# A minibinder against a Sphingomonas NTF2 family protein

The target is a nuclear transport factor 2 family protein from a Sphingomonas bacterium. Its site combines an exposed strand edge, a helix with charged and aliphatic side chains, and a sheet surface where arginines lie beside hydrophobic residues.

Target sequence: MSDPTYTRLSADDHSALVALCMEYCYLADNYQSARIPELFTEDATWQAPGTSMNGRAEMVTGWAERQKVGELVTRRHMVSNYRFTVDDDGTVRGILSFTLYRAPRGEHAVPVPMLVADHVDTYEKQSDGRWLFKTREVVPLMPNNWVAPRTAQGPR

The binder has 63 residues folded into three helices.

Starting binder sequence: INFANLIKLLRKAAKEEGITDEDEILLLIDEFEDVKLPFLGSNDPSDIRAAFVEFVREYKARK

Predicted complex (target, then binder):
């Protein structure tokens, strides 16, 4: 009987994948979204319902656009329940749940979650030992139907 | 739809709805992408645009 897939990473590789996933969130949440393509392979894909970025060139354009709005908000991806596995064919996968909070920058808003979703990933270890995202998919789970359509989040 | 093209589509739609402030447009698009788009149930750009126009109109009604 082969080892369970969640046990197959060395401690060093597990730690490196956590660091990669946290760096993505750090860049997104700290006004540096334009650097996110650095975390992806040349031919990587990023996908969410309704939209995608295929290949690093599309990511450079798309994340640069995202950075403009990022400068207008306080945003935090609160990530938990991360699980990394290695398939029998060697594919390295991750699933991480996140809750997204945001408010207009400089406002003391009540923290209301915008959504709950999963990041569902595959990764590739580079020849220099660094890990990069090969694929990242946003899988939405829980909507916030309370949020009124406006630029600032307020309590009811 | 490619993300950069999505942003172009939504920016144009916001302007056609009378929102002229660029920061306001960006904030509306960002909020729509978090609370509406992921749960729309369609990847068709015309459906996405229509949902965003309704989102902008709801915003204007509360402003």

The structures and binding effects described here may be plausible, but all are computed and none is measured.

At the start, binder I1 and F3 pair through their backbones with target S52. On helix 2, binder D30, E33 and D34 face the cluster of target R66, R75 and R102. In the following loop, binder F39 rests on target L115, P140, M142 and P143.

## Helix 3 and the hydrophobic margins

The first variant, E54K, is computed to be neutral. Neither side chain at this helix 3 position keeps a contact with the target, which probably explains why the charge can be reversed. The starting design remains the baseline, the best design so far, on which each variant is built and against which it is judged.

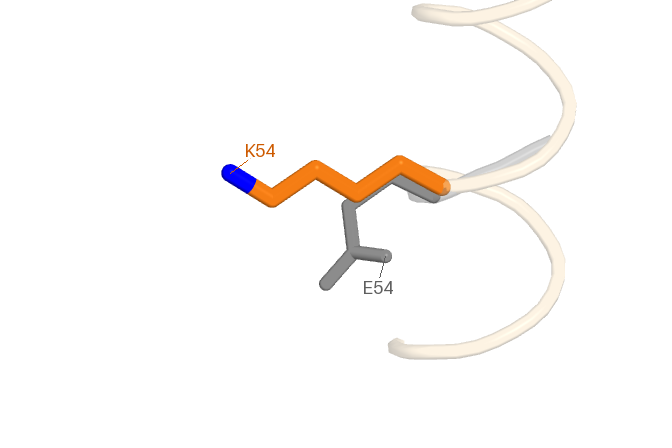
Binder E54K, with no target residue near enough to draw; close-ups show the old side chain in gray, the new in orange and target residues in blue. In every panel, a dashed line is a polar contact in that particular model; the description keeps to bonds found in a majority of the models.

Together, I7L and L37I are computed to be unfavorable. On helix 1, L7 settles against target E65, which isoleucine only grazes, while in the loop I37 still brushes target P49 but no longer G50. Elsewhere, binder I1 and E31 lose hydrogen bonds to the target backbone, and binder F55 leaves target P149. Altered branching may shift the binder's seating, though neither change can be blamed alone.

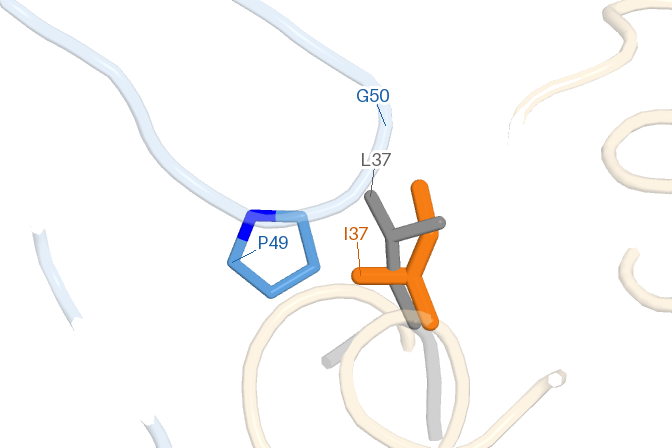
Binder L37I beside target P49 and G50.

## Helix 2 and the chain ends

D30S is computed to be favorable and becomes the baseline. The aspartate forms salt bridges with target R75 and R102, whereas serine simply hydrogen bonds to R102. In exchange, binder D34 picks up target R75, and binder I7 and I29 close onto target V69. The smaller, neutral residue may let the helix sit better while a neighboring carboxylate serves the arginines.

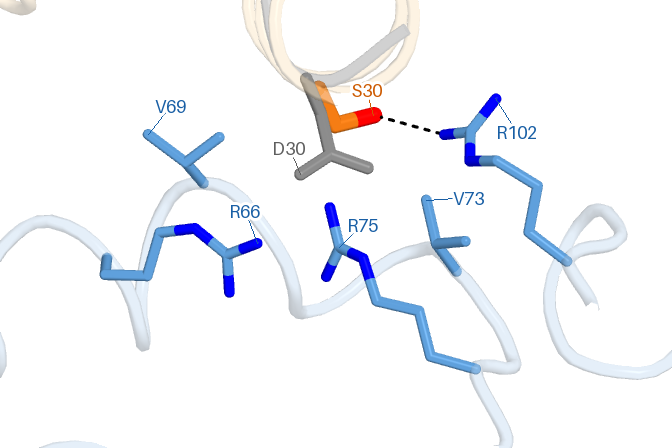
Binder D30S with target R66, V69, V73, R75 and R102.

At the C-terminus, K63H makes no appreciable computed difference and is set aside. A glancing contact with target Q153 gives way to an equally faint one with T151, so little seems to be at stake.

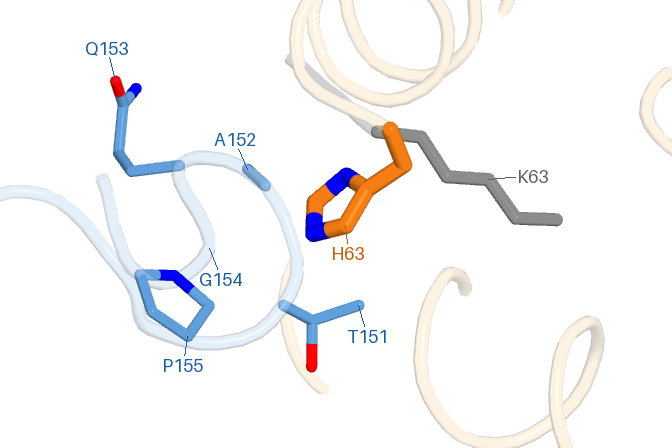
Binder K63H near target T151 through P155.

The pair I1M and L26K is computed to be favorable, and both are carried forward. On helix 2, L26 touches target V69; lysine keeps that contact, extends along K68 and E71, and forms a salt bridge with E71. Binder M1 retains the backbone pairing with target S52 but loses the bond to T51, while binder F3 trades its backbone bonds for packing against target W46 and W63. Lysine's aliphatic stem and charged tip offer an attractive explanation, but its effect is not separated from methionine's.

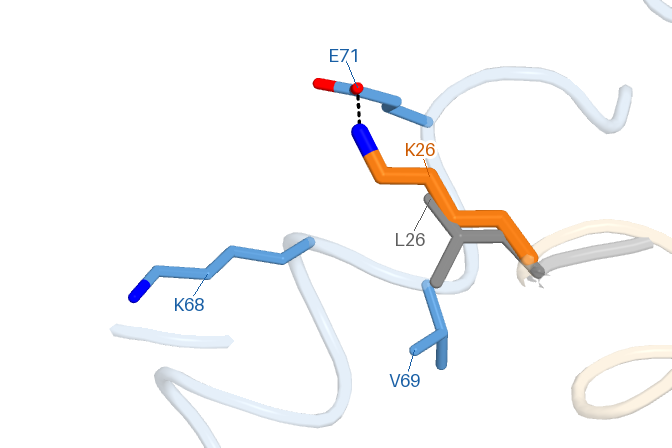
Binder L26K alongside target K68, V69 and E71.

D23I, early in helix 2, is computed to be unfavorable. Both side chains lie against target L72, so the added hydrophobicity finds no new partner. Farther off, binder F3 leaves target W46 and W63 and binder I7 leaves target E65, although N-terminal backbone bonds return. Aspartate often stabilizes the start of a helix, which may matter here.

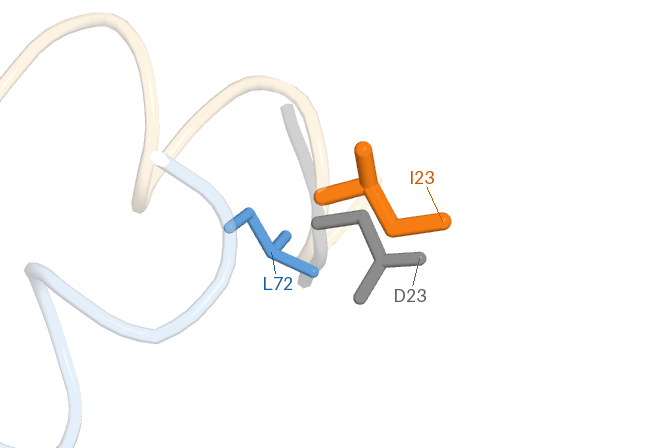
Binder D23I against target L72.

For E33V the computed result is neutral, and the baseline stands. The salt bridge to target R66 disappears, and valine makes no lasting contact in its place, suggesting that this bridge is dispensable.

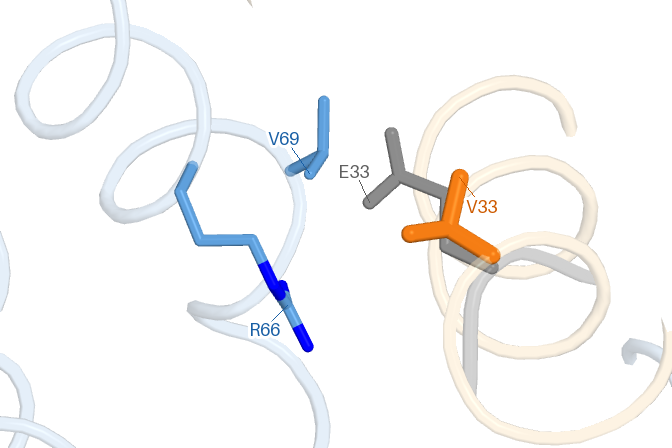
Binder E33V near target R66 and V69.

N2S is also computed to be neutral. Asparagine only skims target S52, M53 and E58, while serine pairs its backbone with S52. That bond brings no evident advantage, and N2 stays.

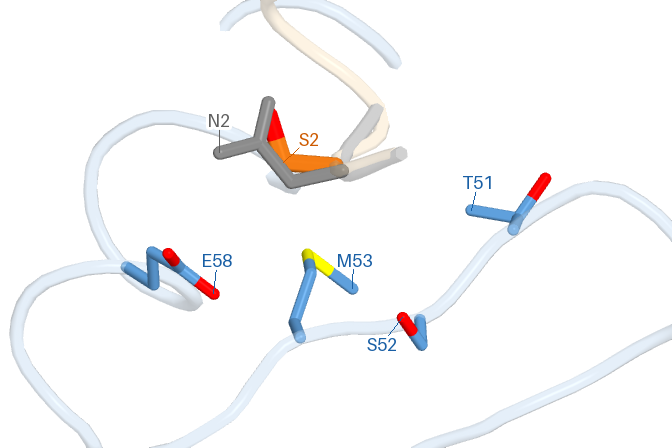
Binder N2S with target T51, S52, M53 and E58.

## The binder loop and the arginine cluster

N43D leaves the prediction essentially unchanged and is not kept. In this loop, amide and carboxylate both hydrogen bond to the backbone of target G50, so they appear interchangeable.

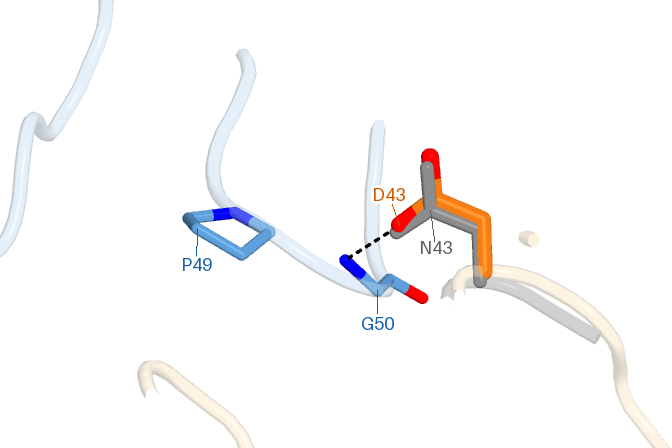
Binder N43D next to target P49 and G50.

D34K is computed to be strongly unfavorable. In the baseline, this helix 2 aspartate lies against target L100 and forms salt bridges with R66, R75 and R102. With lysine, the binder cannot be placed reliably, so there are no new contacts to interpret. The likely cause is that a positive charge now faces the arginines that the carboxylate had balanced.

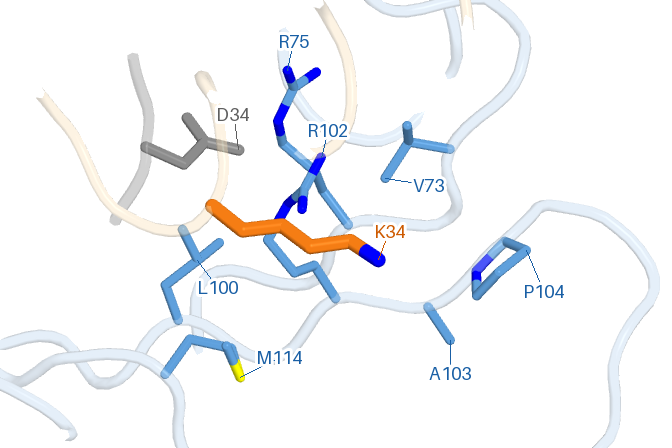
Binder D34K laid onto the earlier design's pose, among target residues including R75, L100, R102 and M114.

E33I is computed to be favorable and joins the baseline. Isoleucine gives up the salt bridge and only grazes target R66. Meanwhile, binder N2 pairs with the backbone of target S52, binder I48 reaches target G50, and binder S30 loses a hydrogen bond to target R75. Since valine is neutral here, removing the charge is not a sufficient explanation. Isoleucine's extra bulk or better helix propensity may help, but the local contacts do not settle it.

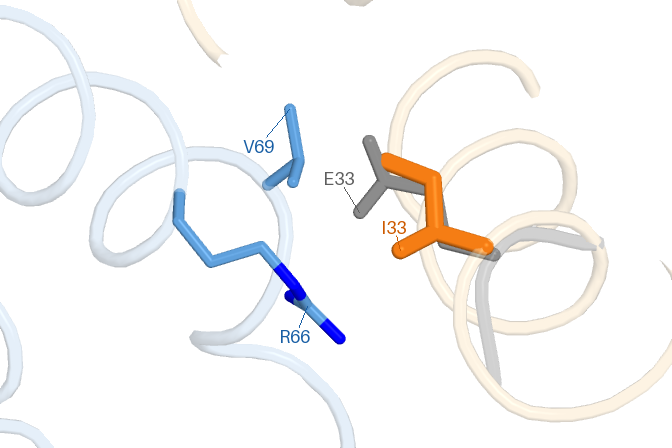
Binder E33I near target R66 and V69.

## The target's strand edge and helix

Tried on this baseline, N2S is again computed to be neutral and is left out. Both residues pair with target S52 through the main chain, which needs no particular side chain.

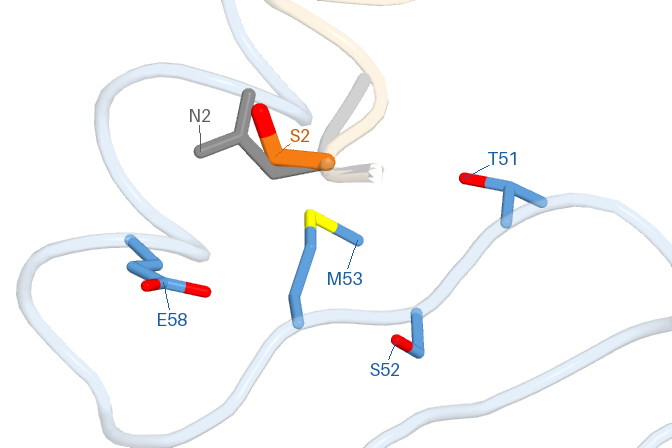
Binder N2S along target T51, S52, M53 and E58.

On helix 1, I7W is computed to be highly unfavorable. Tryptophan keeps isoleucine's packing against target E65 and V69 and even adds a hydrogen bond to E65. However, binder F3 loses target W46 and W63, binder N2 loses its backbone pairing, and binder D23 comes close to the like-charged target E71. The large ring seems to push the binder out of its seat.

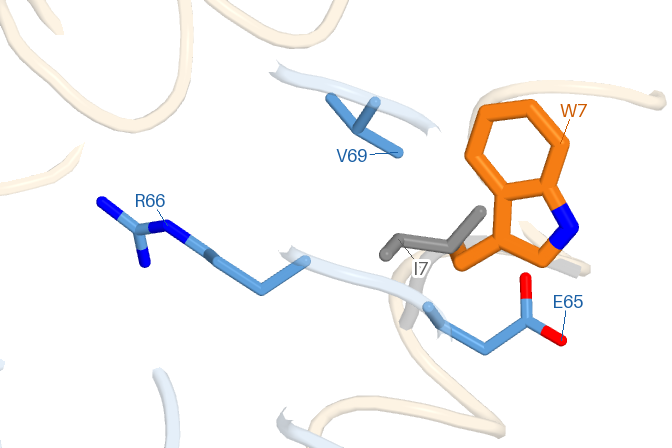
Binder I7W with target E65, R66 and V69.

Combining F3T and V35Y is computed to be neutral, so neither is adopted. Threonine gives up phenylalanine's contacts with target W46 and W63 but hydrogen bonds to T51 and S52. On helix 2, tyrosine keeps valine's contact with target M114, reaches P149, and bonds to the backbones of N144 and V147. The changes may offset each other, or each may matter little.

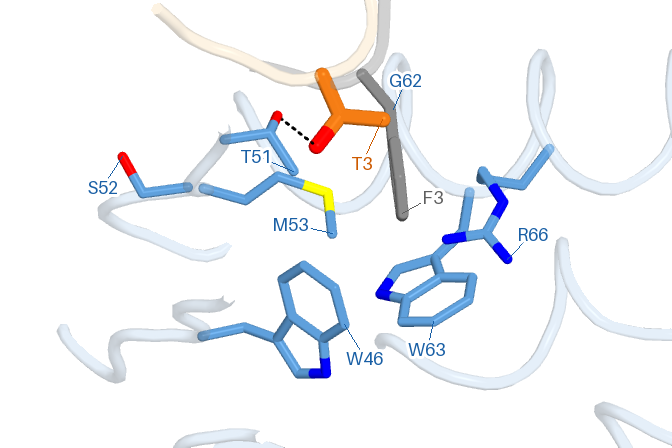
Binder F3T among target residues including W46, T51, S52, M53 and W63.

K26Y with E58I is computed to be unfavorable. Tyrosine holds target V69 but loses lysine's contact with L72 and its salt bridge to E71. Binder position 58, on helix 3, has no stable target contact in either form. That points toward position 26, although an effect of I58 on the binder's fold cannot be excluded.

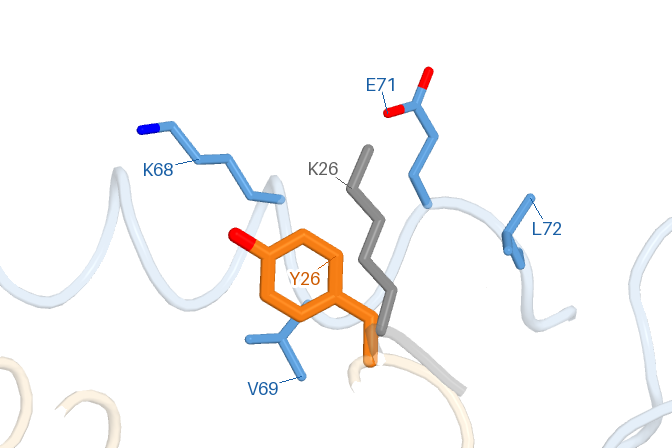
Binder K26Y beside target K68, V69, E71 and L72.

F3A comes out neutral in the computation, and F3 stays. Alanine keeps target M53 and pairs with the S52 backbone, but gives up the ring's other packing, including W46 and W63. Binder L6 and I7 gain contacts with target T51 and R66, respectively, perhaps compensating. Loss of the tryptophan contacts alone is therefore unlikely to explain the earlier unfavorable variants.

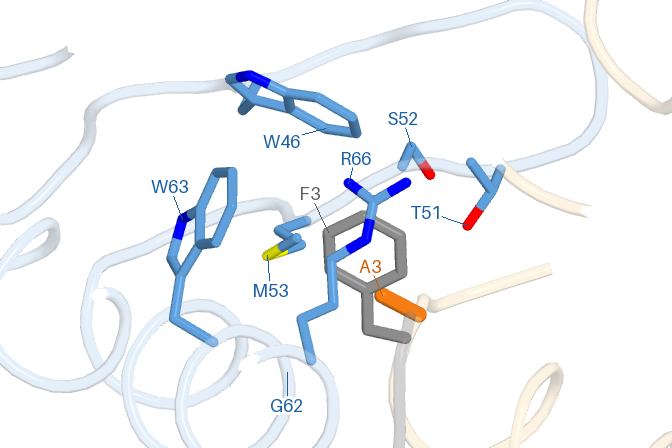
Binder F3A among target residues including W46, S52, M53, W63 and R66.

S30W together with N43F is computed to be strongly unfavorable. Tryptophan replaces serine's hydrogen bond to target R102 with packing against R66 and V69. Phenylalanine replaces asparagine's bond to target G50 with packing against P49 and G50. Both put a bulky ring where a small polar group fits, and either could be responsible.

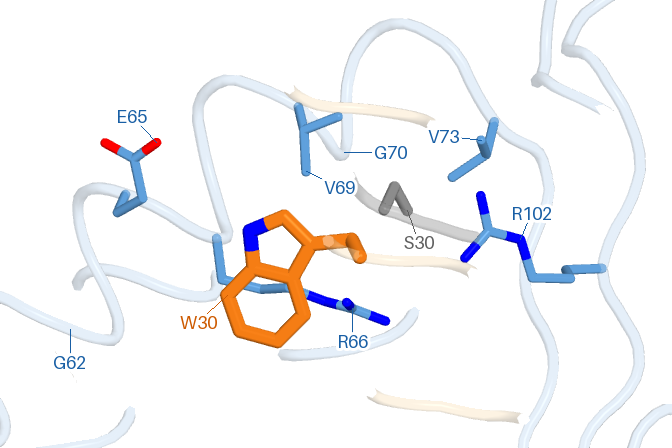
Binder S30W with target residues including R66, V69, V73 and R102.

## The interface as a whole

The best design carries I1M, L26K, D30S and E33I, and is computed to be far more favorable than the start, with a confidently predicted interface.

Final binder sequence: MNFANLIKLLRKAAKEEGITDEDEIKLLISEFIDVKLPFLGSNDPSDIRAAFVEFVREYKARK

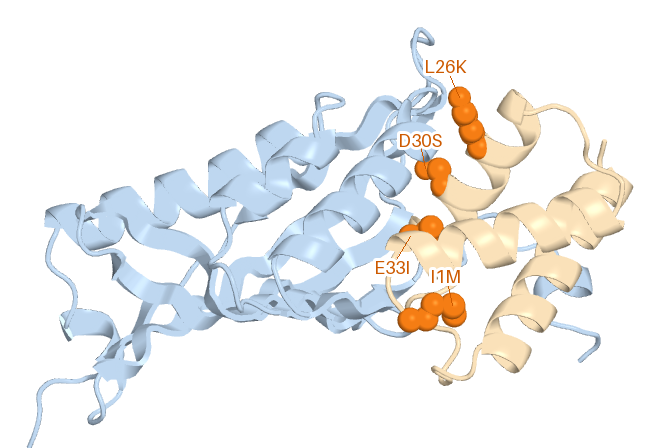
The whole final complex, with the target pale blue, the binder pale orange and the side chains that differ from the start as orange spheres.

The predictions favor a carboxylate at binder position 34, facing target R66, R75 and R102, flanked by a small polar serine at 30 and isoleucine at 33 instead of further acids. Around target V69, they favor compact aliphatic packing from binder I7 and I29, with lysine at 26 reaching target E71, a gain seen only alongside M1. The binder's N-terminal backbone pairs with target S52 and tolerates smaller side chains at 2 and 3. Binder position 43 accepts asparagine or aspartate, while binder F39 covers the hydrophobic patch but is never varied.

Above all, the predictions argue against a positive charge at binder position 34, tryptophan at 7, and aromatic rings at 30 and 43 together. They also disfavor isoleucine at 23, I7L with L37I, and K26Y with E58I.